The target is NADH dehydrogenase from Bacillota, possibly a single domain of it.

Target sequence: MVITVCVGSSCHLKGSYDVINELKKFIKDYNLEDRVELKADFCMGNCLRAVSVKIDDGKCLSIKPNNVEKFFREYVLGNLQ

Starting antibody Fv, numbered sequentially along each chain: VH: EVKLVESEGGLVQPGSSMKFSCTASGFEKKYGKEAWVRQVPGKGLEWVANIRRSGSTTDYLDSLKSRFIISRDNAKNILYLQMSSLKSEDTATYYCARSSKGQPYMYWGQGTTLTVSS VL: DIVMTQSQKFMSTSVGDRVSVTCKASQNIYKFLAWYQQKPGQSPKALIYSASNRYSGVPDRFTGSGSGTDFTLTINNVQSEDLAYFCQQYLFPPMTFGGGTKLEIK

Here is the predicted structure of the unmutated complex.
Amino acid sequence: MVITVCVGSSCHLKGSYDVINELKKFIKDYNLEDRVELKADFCMGNCLRAVSVKIDDGKCLSIKPNNVEKFFREYVLGNLQ
Amino acid sequence: EVKLVESEGGLVQPGSSMKFSCTASGFEKKYGKEAWVRQVPGKGLEWVANIRRSGSTTDYLDSLKSRFIISRDNAKNILYLQMSSLKSEDTATYYCARSSKGQPYMYWGQGTTLTVSS
Amino acid sequence: DIVMTQSQKFMSTSVGDRVSVTCKASQNIYKFLAWYQQKPGQSPKALIYSASNRYSGVPDRFTGSGSGTDFTLTINNVQSEDLAYFCQQYLFPPMTFGGGTKLEIK
């Protein structure tokens, strides 16, 4: 599983590095370093009020730094097979 | 194929220290967690500790955290368990175990017995 | 800690039977569940990971099912005596085991 976080200037101002740091924390806490890869990228689109994030080649989602745990439980833990 | 062999067990007195080693053979580049798991005779399995093969991150059963240290020698591919202030409750067969990518504890050693008795 | 409960400590069965060993987690562990087999005097042997995936070399008479909190190991065509089966969660440390289920062959 690859999680890609937008680090473009718009997403940077919305807290993309806070999202990255929280994702790193959850990946470590759940012992998923060998199953989940975290990447940064530019120009993912859909950079509205929140940070653009995608899983593998899926659709971009928009998440706030304070919602990273809910995202992780629902989209990462719920979809790992 | 990965093969795990624990060092010889022993009989020790309460308050003593002991160190187990686990030698692994076989080629693996990228993974995984290595662990110690113990079993009291006739009882279930108890997870003790794990370590990443890089040696950088460890987790412990909270009740053992102050007395047990998991470590490894990456050059020799040897896993260690340093046990101090041993109690009668620590009497068990100790297994080293190794995960593969996404596959917990695929490989197990033969087990080594620690007896802590006055 | 995540508690793993195997409510049946012993199960009586006969060679050729189909048995189901159950395991319950104290909280949602998704599919982060493994099953192990242990013969008397031997180390555990890995059977199932991710709730339903067999390890390489494990016969297809072993099937795992479930997700969330309720899990089952189904053993078709029982062939061995005095085997124990253990579940384990590997979602979050400590990586706790169930208490085990021992099959007793008539």
């Amino acid at each position: 599983m690859v999680i890609t976080v937008c680090v473009g200037s718009s997403c940077h101002l919305k807290g993309s590095y806070d999202v990255i740091n929280e994702l790193k924390k959850f990946i470590k806490d759940y012992n998923l370093e060998d199953r989940v890869e975290l990447k940064a990228d530019f120009c993912m689109g859909n950079c509205l009020r929140a940070v653009s994030v995608k899983i593998d080649d899926g659709k971009c989602l928009s998440i706030k730094p304070n919602n990273v745990e809910k995202f992780f439980r629902e989209y990462v833990l719920g979809n790992l097979q | 194929e990965v093969k795990l062999v624990e060092s010889e067990g022993g009989l020790v007195q309460p308050g003593s220290s002991m160190k187990f080693s686990c030698t692994a053979s076989g080629f693996e580049k990228k993974y995984g967690k290595e662990a110690w798991v113990r079993q009291v005779p006739g009882k279930g399995l108890e997870w003790v500790a794990n370590i990443r093969r890089s040696g950088s991150t460890t987790d412990y059963l909270d009740s053992l955290k102050s007395r047990f240290i998991i470590s490894r020698d990456n050059a020799k591919n040897i896993l260690y368990l340093q046990m101090s202030s041993l109690k009668s409750e620590d009497t068990a067969t100790y297994y080293c175990a190794r995960s593969s990518k996404g596959q917990p504890y695929m490989y197990w050693g033969q087990g080594t017995t620690l007896t802590v008795s006055s | 800690d995540i508690v793993m409960t195997q409510s049946q400590k012993f199960m009586s069965t006969s060679v050729g039977d189909r048995v189901s060993v159950t395991c319950k987690a104290s909280q949602n562990i998704y599919k982060f569940l493994a099953w192990y087999q242990q013969k008397p005097g031997q180390s555990p042997k890995a059977l199932i990971y991710s709730a339903s995936n067999r390890y390489s070399g494990v016969p297809d008479r072993f099937t795992g099912s479930g997700s969330g909190t309720d899990f089952t190991l189904t053993i078709n065509n029982v062939q061995s005596e005095d085997l124990a089966y253990f579940c384990q969660q590997y979602l979050f440390p400590p990586m706790t085991f169930g208490g085990g289920t021992k099959l007793e062959i008539k």

All structures and outcomes here were predicted rather than measured, and real binding may differ.

## Candidate 1

Heavy-chain G102T in CDR-H3 was paired with light-chain Y30M in CDR-L1. The starting design had no reliable pose, so neither old residue had assignable contacts. Under these swaps, the interface was predicted to become weaker. The pose stayed uncertain, neither swap could be singled out, and both were dropped.

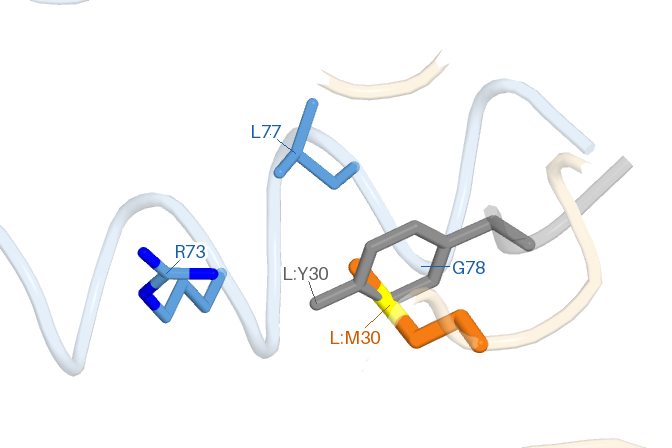
Light-chain Y30M beside target R73, L77 and G78, with the old side chain gray, the new one orange and target residues blue. Throughout, dashed lines are the polar contacts of just the one model drawn; some don't hold up in repeat predictions, and the text doesn't count them.

## Candidate 2

Light-chain L91Y put an aromatic ring in place of a CDR-L3 leucine with no established partners. The model expected binding to fall. No dependable contacts emerged to explain why, and leucine stayed.

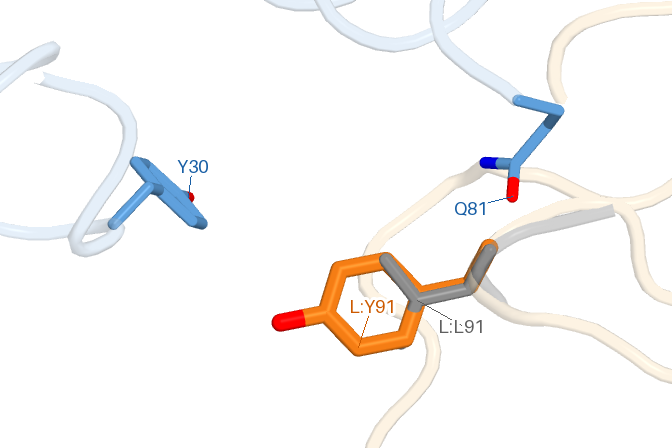
Light-chain L91Y near target Y30 and Q81, with the old binder laid onto the new pose.

## Candidate 3

Light-chain K31T removed a positive charge from CDR-L1, where the lysine's contacts were unknown. The prediction suggested poorer binding. Placement on the target remained unclear, as did the cause, and lysine was retained.

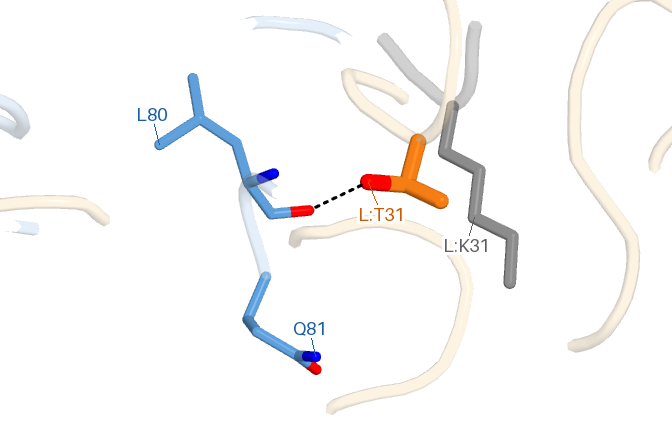
Light-chain K31T near target L80 and Q81.

## Candidate 4

Light-chain F32L exchanged a CDR-L1 ring, also without established contacts, for a smaller aliphatic group. I read the prediction as a loss for binding. Reduced hydrophobic surface was a possible cause, but no trustworthy pose supported that. The starting design stood.

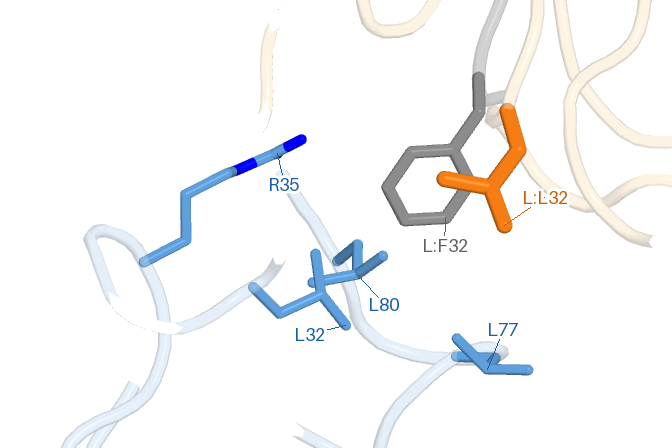
Light-chain F32L near target L32, R35, L77 and L80.

## Candidate 5

Light-chain F92Y added a hydroxyl to a CDR-L3 ring whose partners were unresolved. With this swap, predicted binding appeared enhanced, and the candidate became the best design so far. A credible pose emerged, with the tyrosine against target D29 and Y30 at the end of a helix. A ring with a polar tip plausibly suited this partly charged, partly aromatic surface, although no hydrogen bond was identified for it.

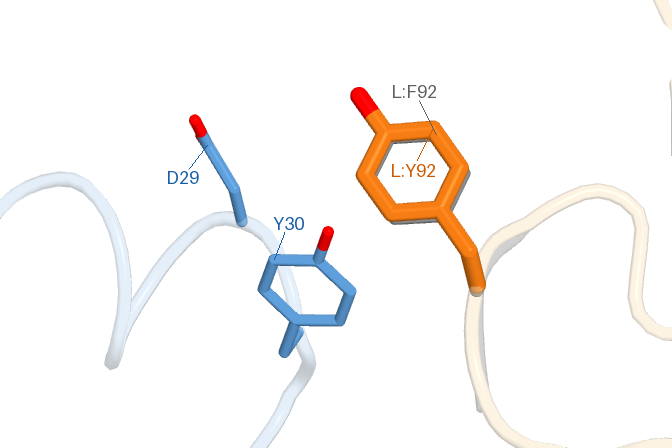
Light-chain F92Y beside target D29 and Y30.

## Candidate 6

Heavy-chain R53L in CDR-H2 came with light-chain Y90L in CDR-L3. Neither old residue touched the target consistently. The interface was predicted to become much stronger, and both swaps were carried forward.

Neither leucine made steady contact either. However, heavy-chain N50 gained a hydrogen bond to target N31, while heavy-chain K33 stopped packing against that residue. The binder's loops may have resettled around the asparagine, but neither swap could be credited alone.

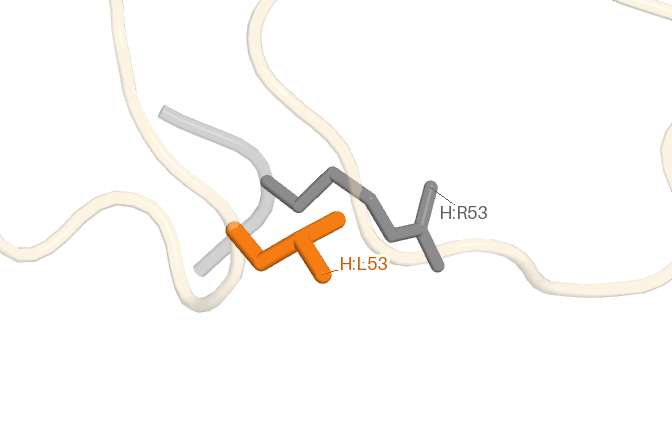
Heavy-chain R53L, with no target residue close enough to draw.

## Candidate 7

Heavy-chain K33R was combined with light-chain Y92G. The CDR-H1 lysine had hydrogen-bonded to the backbone of target N31 and formed a salt bridge with target D34; the tyrosine had rested on target D29 and Y30. The model expected binding to fall sharply, and both swaps were discarded. The pose became unreliable. Glycine removed the packing ring, and arginine kept the charge but changed its reach and shape, so either could have been responsible.

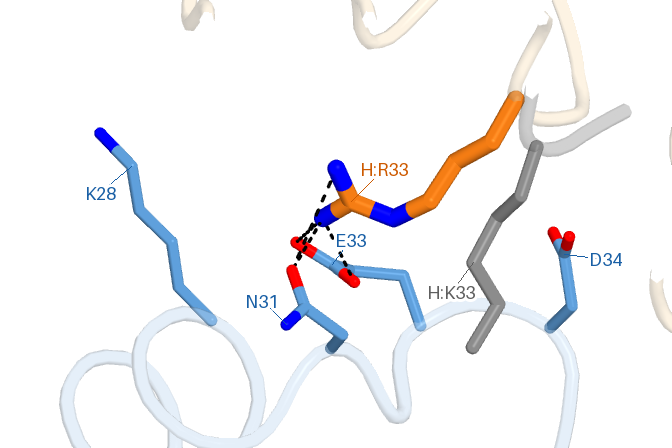
Heavy-chain K33R near target K28, N31, E33 and D34.

## Candidate 8

Heavy-chain S100D introduced a negative charge at a CDR-H3 serine with no steady target contact. The prediction suggested far poorer binding, so serine stayed. The aspartate found no lasting partner on the target, and heavy-chain K33 lost its salt bridge to target D34. The added acid may have competed for the lysine or repelled the target's acidic loop.

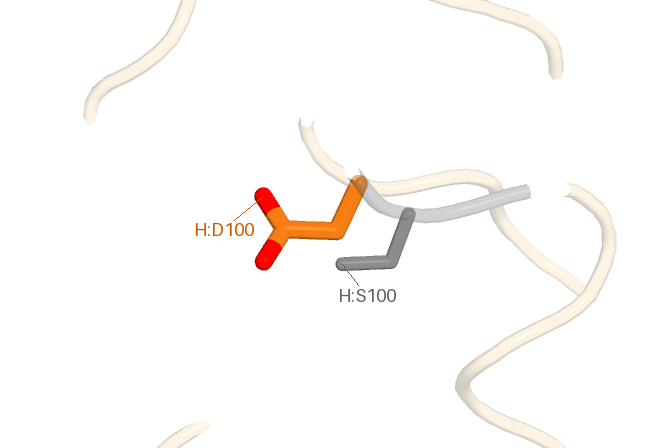
Heavy-chain S100D, with no target residue within drawing range.

## Candidate 9

Light-chain L91I moved the branch point of a side chain that packed against target Y30 and L77. I took the prediction as a large loss for binding, and leucine remained. The model no longer placed the binder reliably. Since tyrosine had also fared worse here, albeit in the starting design, this hydrophobic patch probably required leucine's particular shape.

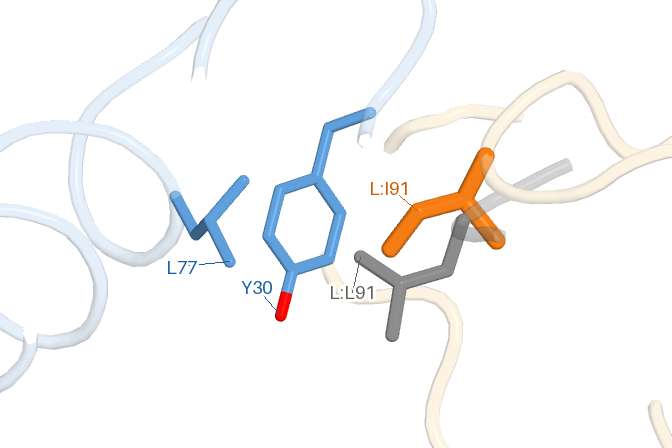
Light-chain L91I beside target Y30 and L77.

## Candidate 10

Heavy-chain T57R replaced a small CDR-H2 residue that lay against target K28. In its presence, predicted binding appeared greatly diminished, and the swap was dropped. No dependable pose remained. A long, positive side chain beside a target lysine could have brought both crowding and repulsion.

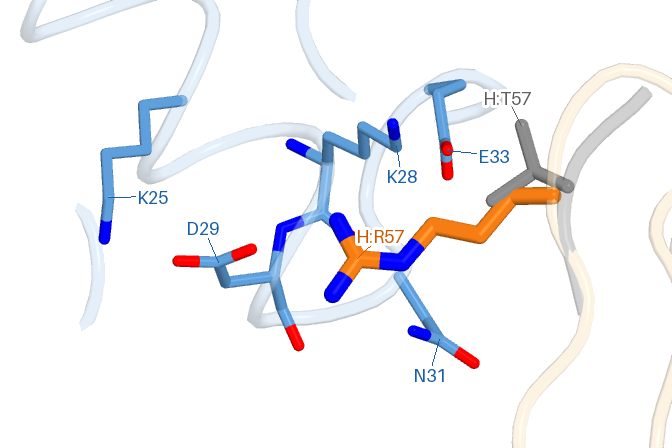
Heavy-chain T57R near target K25, K28, D29, N31 and E33, with the variant laid onto the earlier design's pose.

## Candidate 11

Light-chain Y92E substituted an acid for the ring on target D29 and Y30. The interface was predicted to become much weaker, and tyrosine was kept. The pose lost its definition. Glutamate probably sacrificed aromatic packing while bringing like charge toward target D29. With the phenylalanine and glycine candidates, this pointed to a preference for a ring that also carried a hydroxyl.

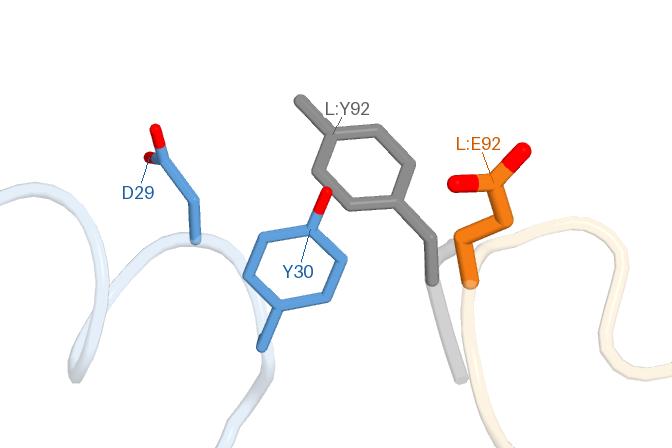
Light-chain Y92E beside target D29 and Y30.

## Candidate 12

Heavy-chain T57S accompanied light-chain P93L. The threonine had packed against target K28, while the CDR-L3 proline only grazed target D29 and N31. The model expected binding to drop steeply, and neither swap was retained. The new contacts were uncertain. Losing threonine's methyl group or proline's backbone restraint could have mattered, but the pairing left this open.

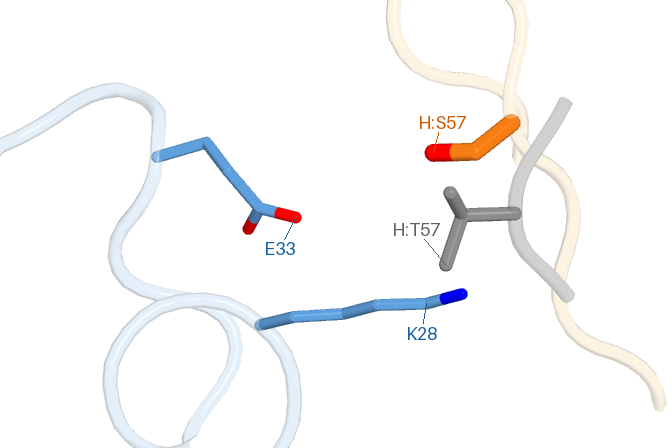
Heavy-chain T57S near target K28 and E33.

## Candidate 13

Heavy-chain D59Y replaced a CDR-H2 aspartate that hydrogen-bonded to target N31. The prediction suggested much poorer binding, so aspartate stayed. The binder again lacked a reliable placement. A bulky ring was probably a poor substitute for a compact acceptor in the polar network around that asparagine.

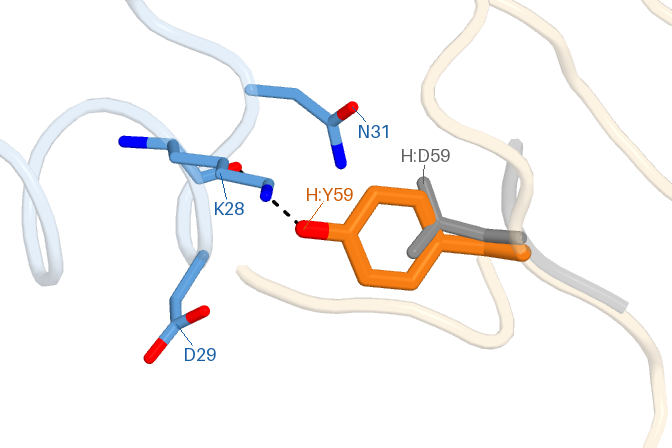
Heavy-chain D59Y near target K28, D29 and N31.

## Candidate 14

Heavy-chain Y31P altered a CDR-H1 position with no consistent target contact. I read the prediction as a gain for binding, and this became the best design so far. Proline made no steady contact either, so direct interactions did not explain the result. It may have restrained the loop carrying heavy-chain K33.

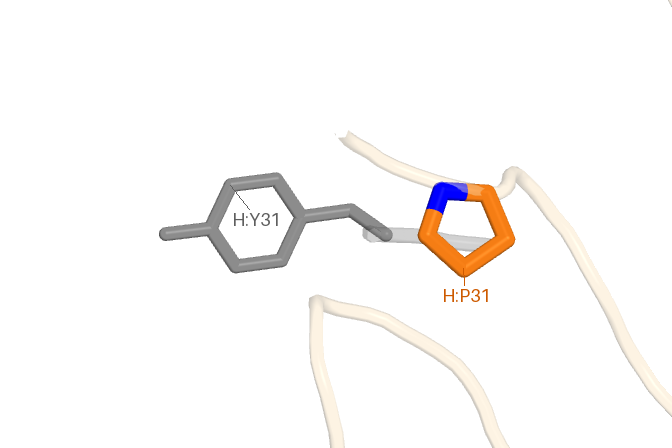
Heavy-chain Y31P, with no target residue near enough to show.

## Candidate 15

Light-chain P93I replaced the proline, which by then packed against target N31. Predicted binding appeared greatly diminished, and proline was retained.

Isoleucine only brushed target N31. Heavy-chain N50 and D59 lost their hydrogen bonds to that residue, and heavy-chain K33 lost its salt bridge to target D34. A new hydrogen bond from light-chain S50 to target R35 did not compensate. Proline probably held CDR-L3 in a shape that let both chains meet around the asparagine.

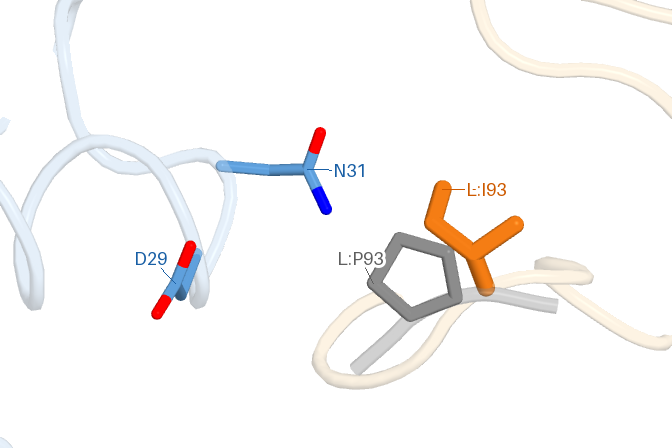
Light-chain P93I beside target D29 and N31.

## Candidate 16

Heavy-chain R52M was paired with light-chain P93R. The CDR-H2 arginine had packed against target N31 and E33, hydrogen-bonding to the former and forming a salt bridge with the latter. The proline had rested against target N31. The interface was predicted to become much weaker, and both swaps were dropped.

Methionine packed against target E33 and D34 but could not pair with their charges, while the new light-chain arginine hydrogen-bonded to target N31. Heavy-chain K33 traded its salt bridge with target D34 for packing, heavy-chain N50 lost its bond to target N31, and heavy-chain L53 lost a contact it had by then made with target E33. Lost charge pairing and a loosened CDR-L3 were both plausible causes.

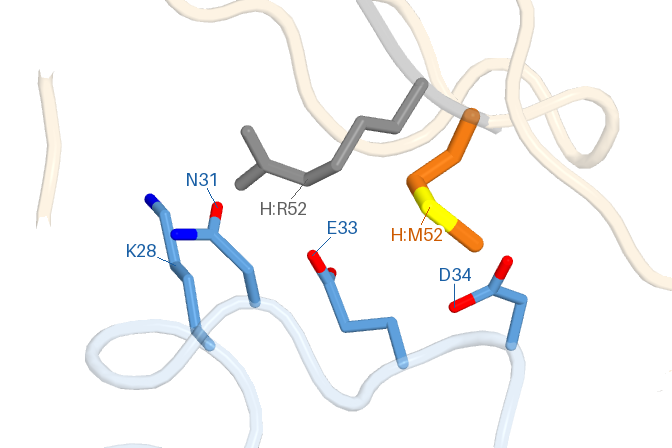
Heavy-chain R52M near target K28, N31, E33 and D34.

## What the predictions favored

Candidate 14 was the best overall, carrying heavy-chain Y31P and R53L with light-chain Y90L and F92Y. It was predicted to bind far better than the start, with moderate confidence in its interface.

Final sequence: VH: EVKLVESEGGLVQPGSSMKFSCTASGFEKKPGKEAWVRQVPGKGLEWVANIRLSGSTTDYLDSLKSRFIISRDNAKNILYLQMSSLKSEDTATYYCARSSKGQPYMYWGQGTTLTVSS VL: DIVMTQSQKFMSTSVGDRVSVTCKASQNIYKFLAWYQQKPGQSPKALIYSASNRYSGVPDRFTGSGSGTDFTLTINNVQSEDLAYFCQQLLYPPMTFGGGTKLEIK

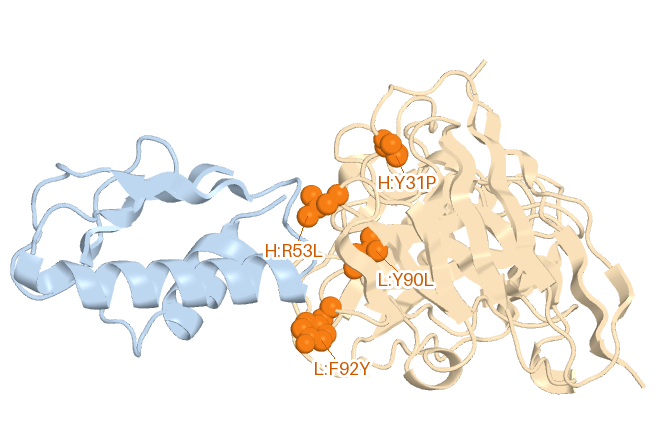
The final complex, with the target pale blue, the binder pale orange and side chains that differ from the start as orange spheres.

The modelled interface centered on the loop around target N31. That asparagine took hydrogen bonds from heavy-chain N50, R52 and D59, and from heavy-chain K33 at its backbone, while light-chain P93 and M95 packed against it. The predictions favored positive partners for the neighboring acids: heavy-chain R52 for target E33 and heavy-chain K33 for target D34. Small, neutral heavy-chain T57 suited target K28.

The light chain supplied most of the hydrophobic packing. The predictions favored tyrosine at light-chain 92 against target D29 and Y30, and leucine at light-chain 91 against target Y30 and L77. Light-chain Y30 covered target L77 and G78, and light-chain F32 met target L32, L77 and L80, supporting rings at both positions. Light-chain S50 bonded to the backbone of target Q81.

The predictions argued against acids at light-chain 92 or heavy-chain 100, a long positive side chain at heavy-chain 57, an aromatic ring at heavy-chain 59, and replacing light-chain L91 or P93. They favored preserving the polar network around target N31 and seeking further gains at nearby loop positions without steady target contact.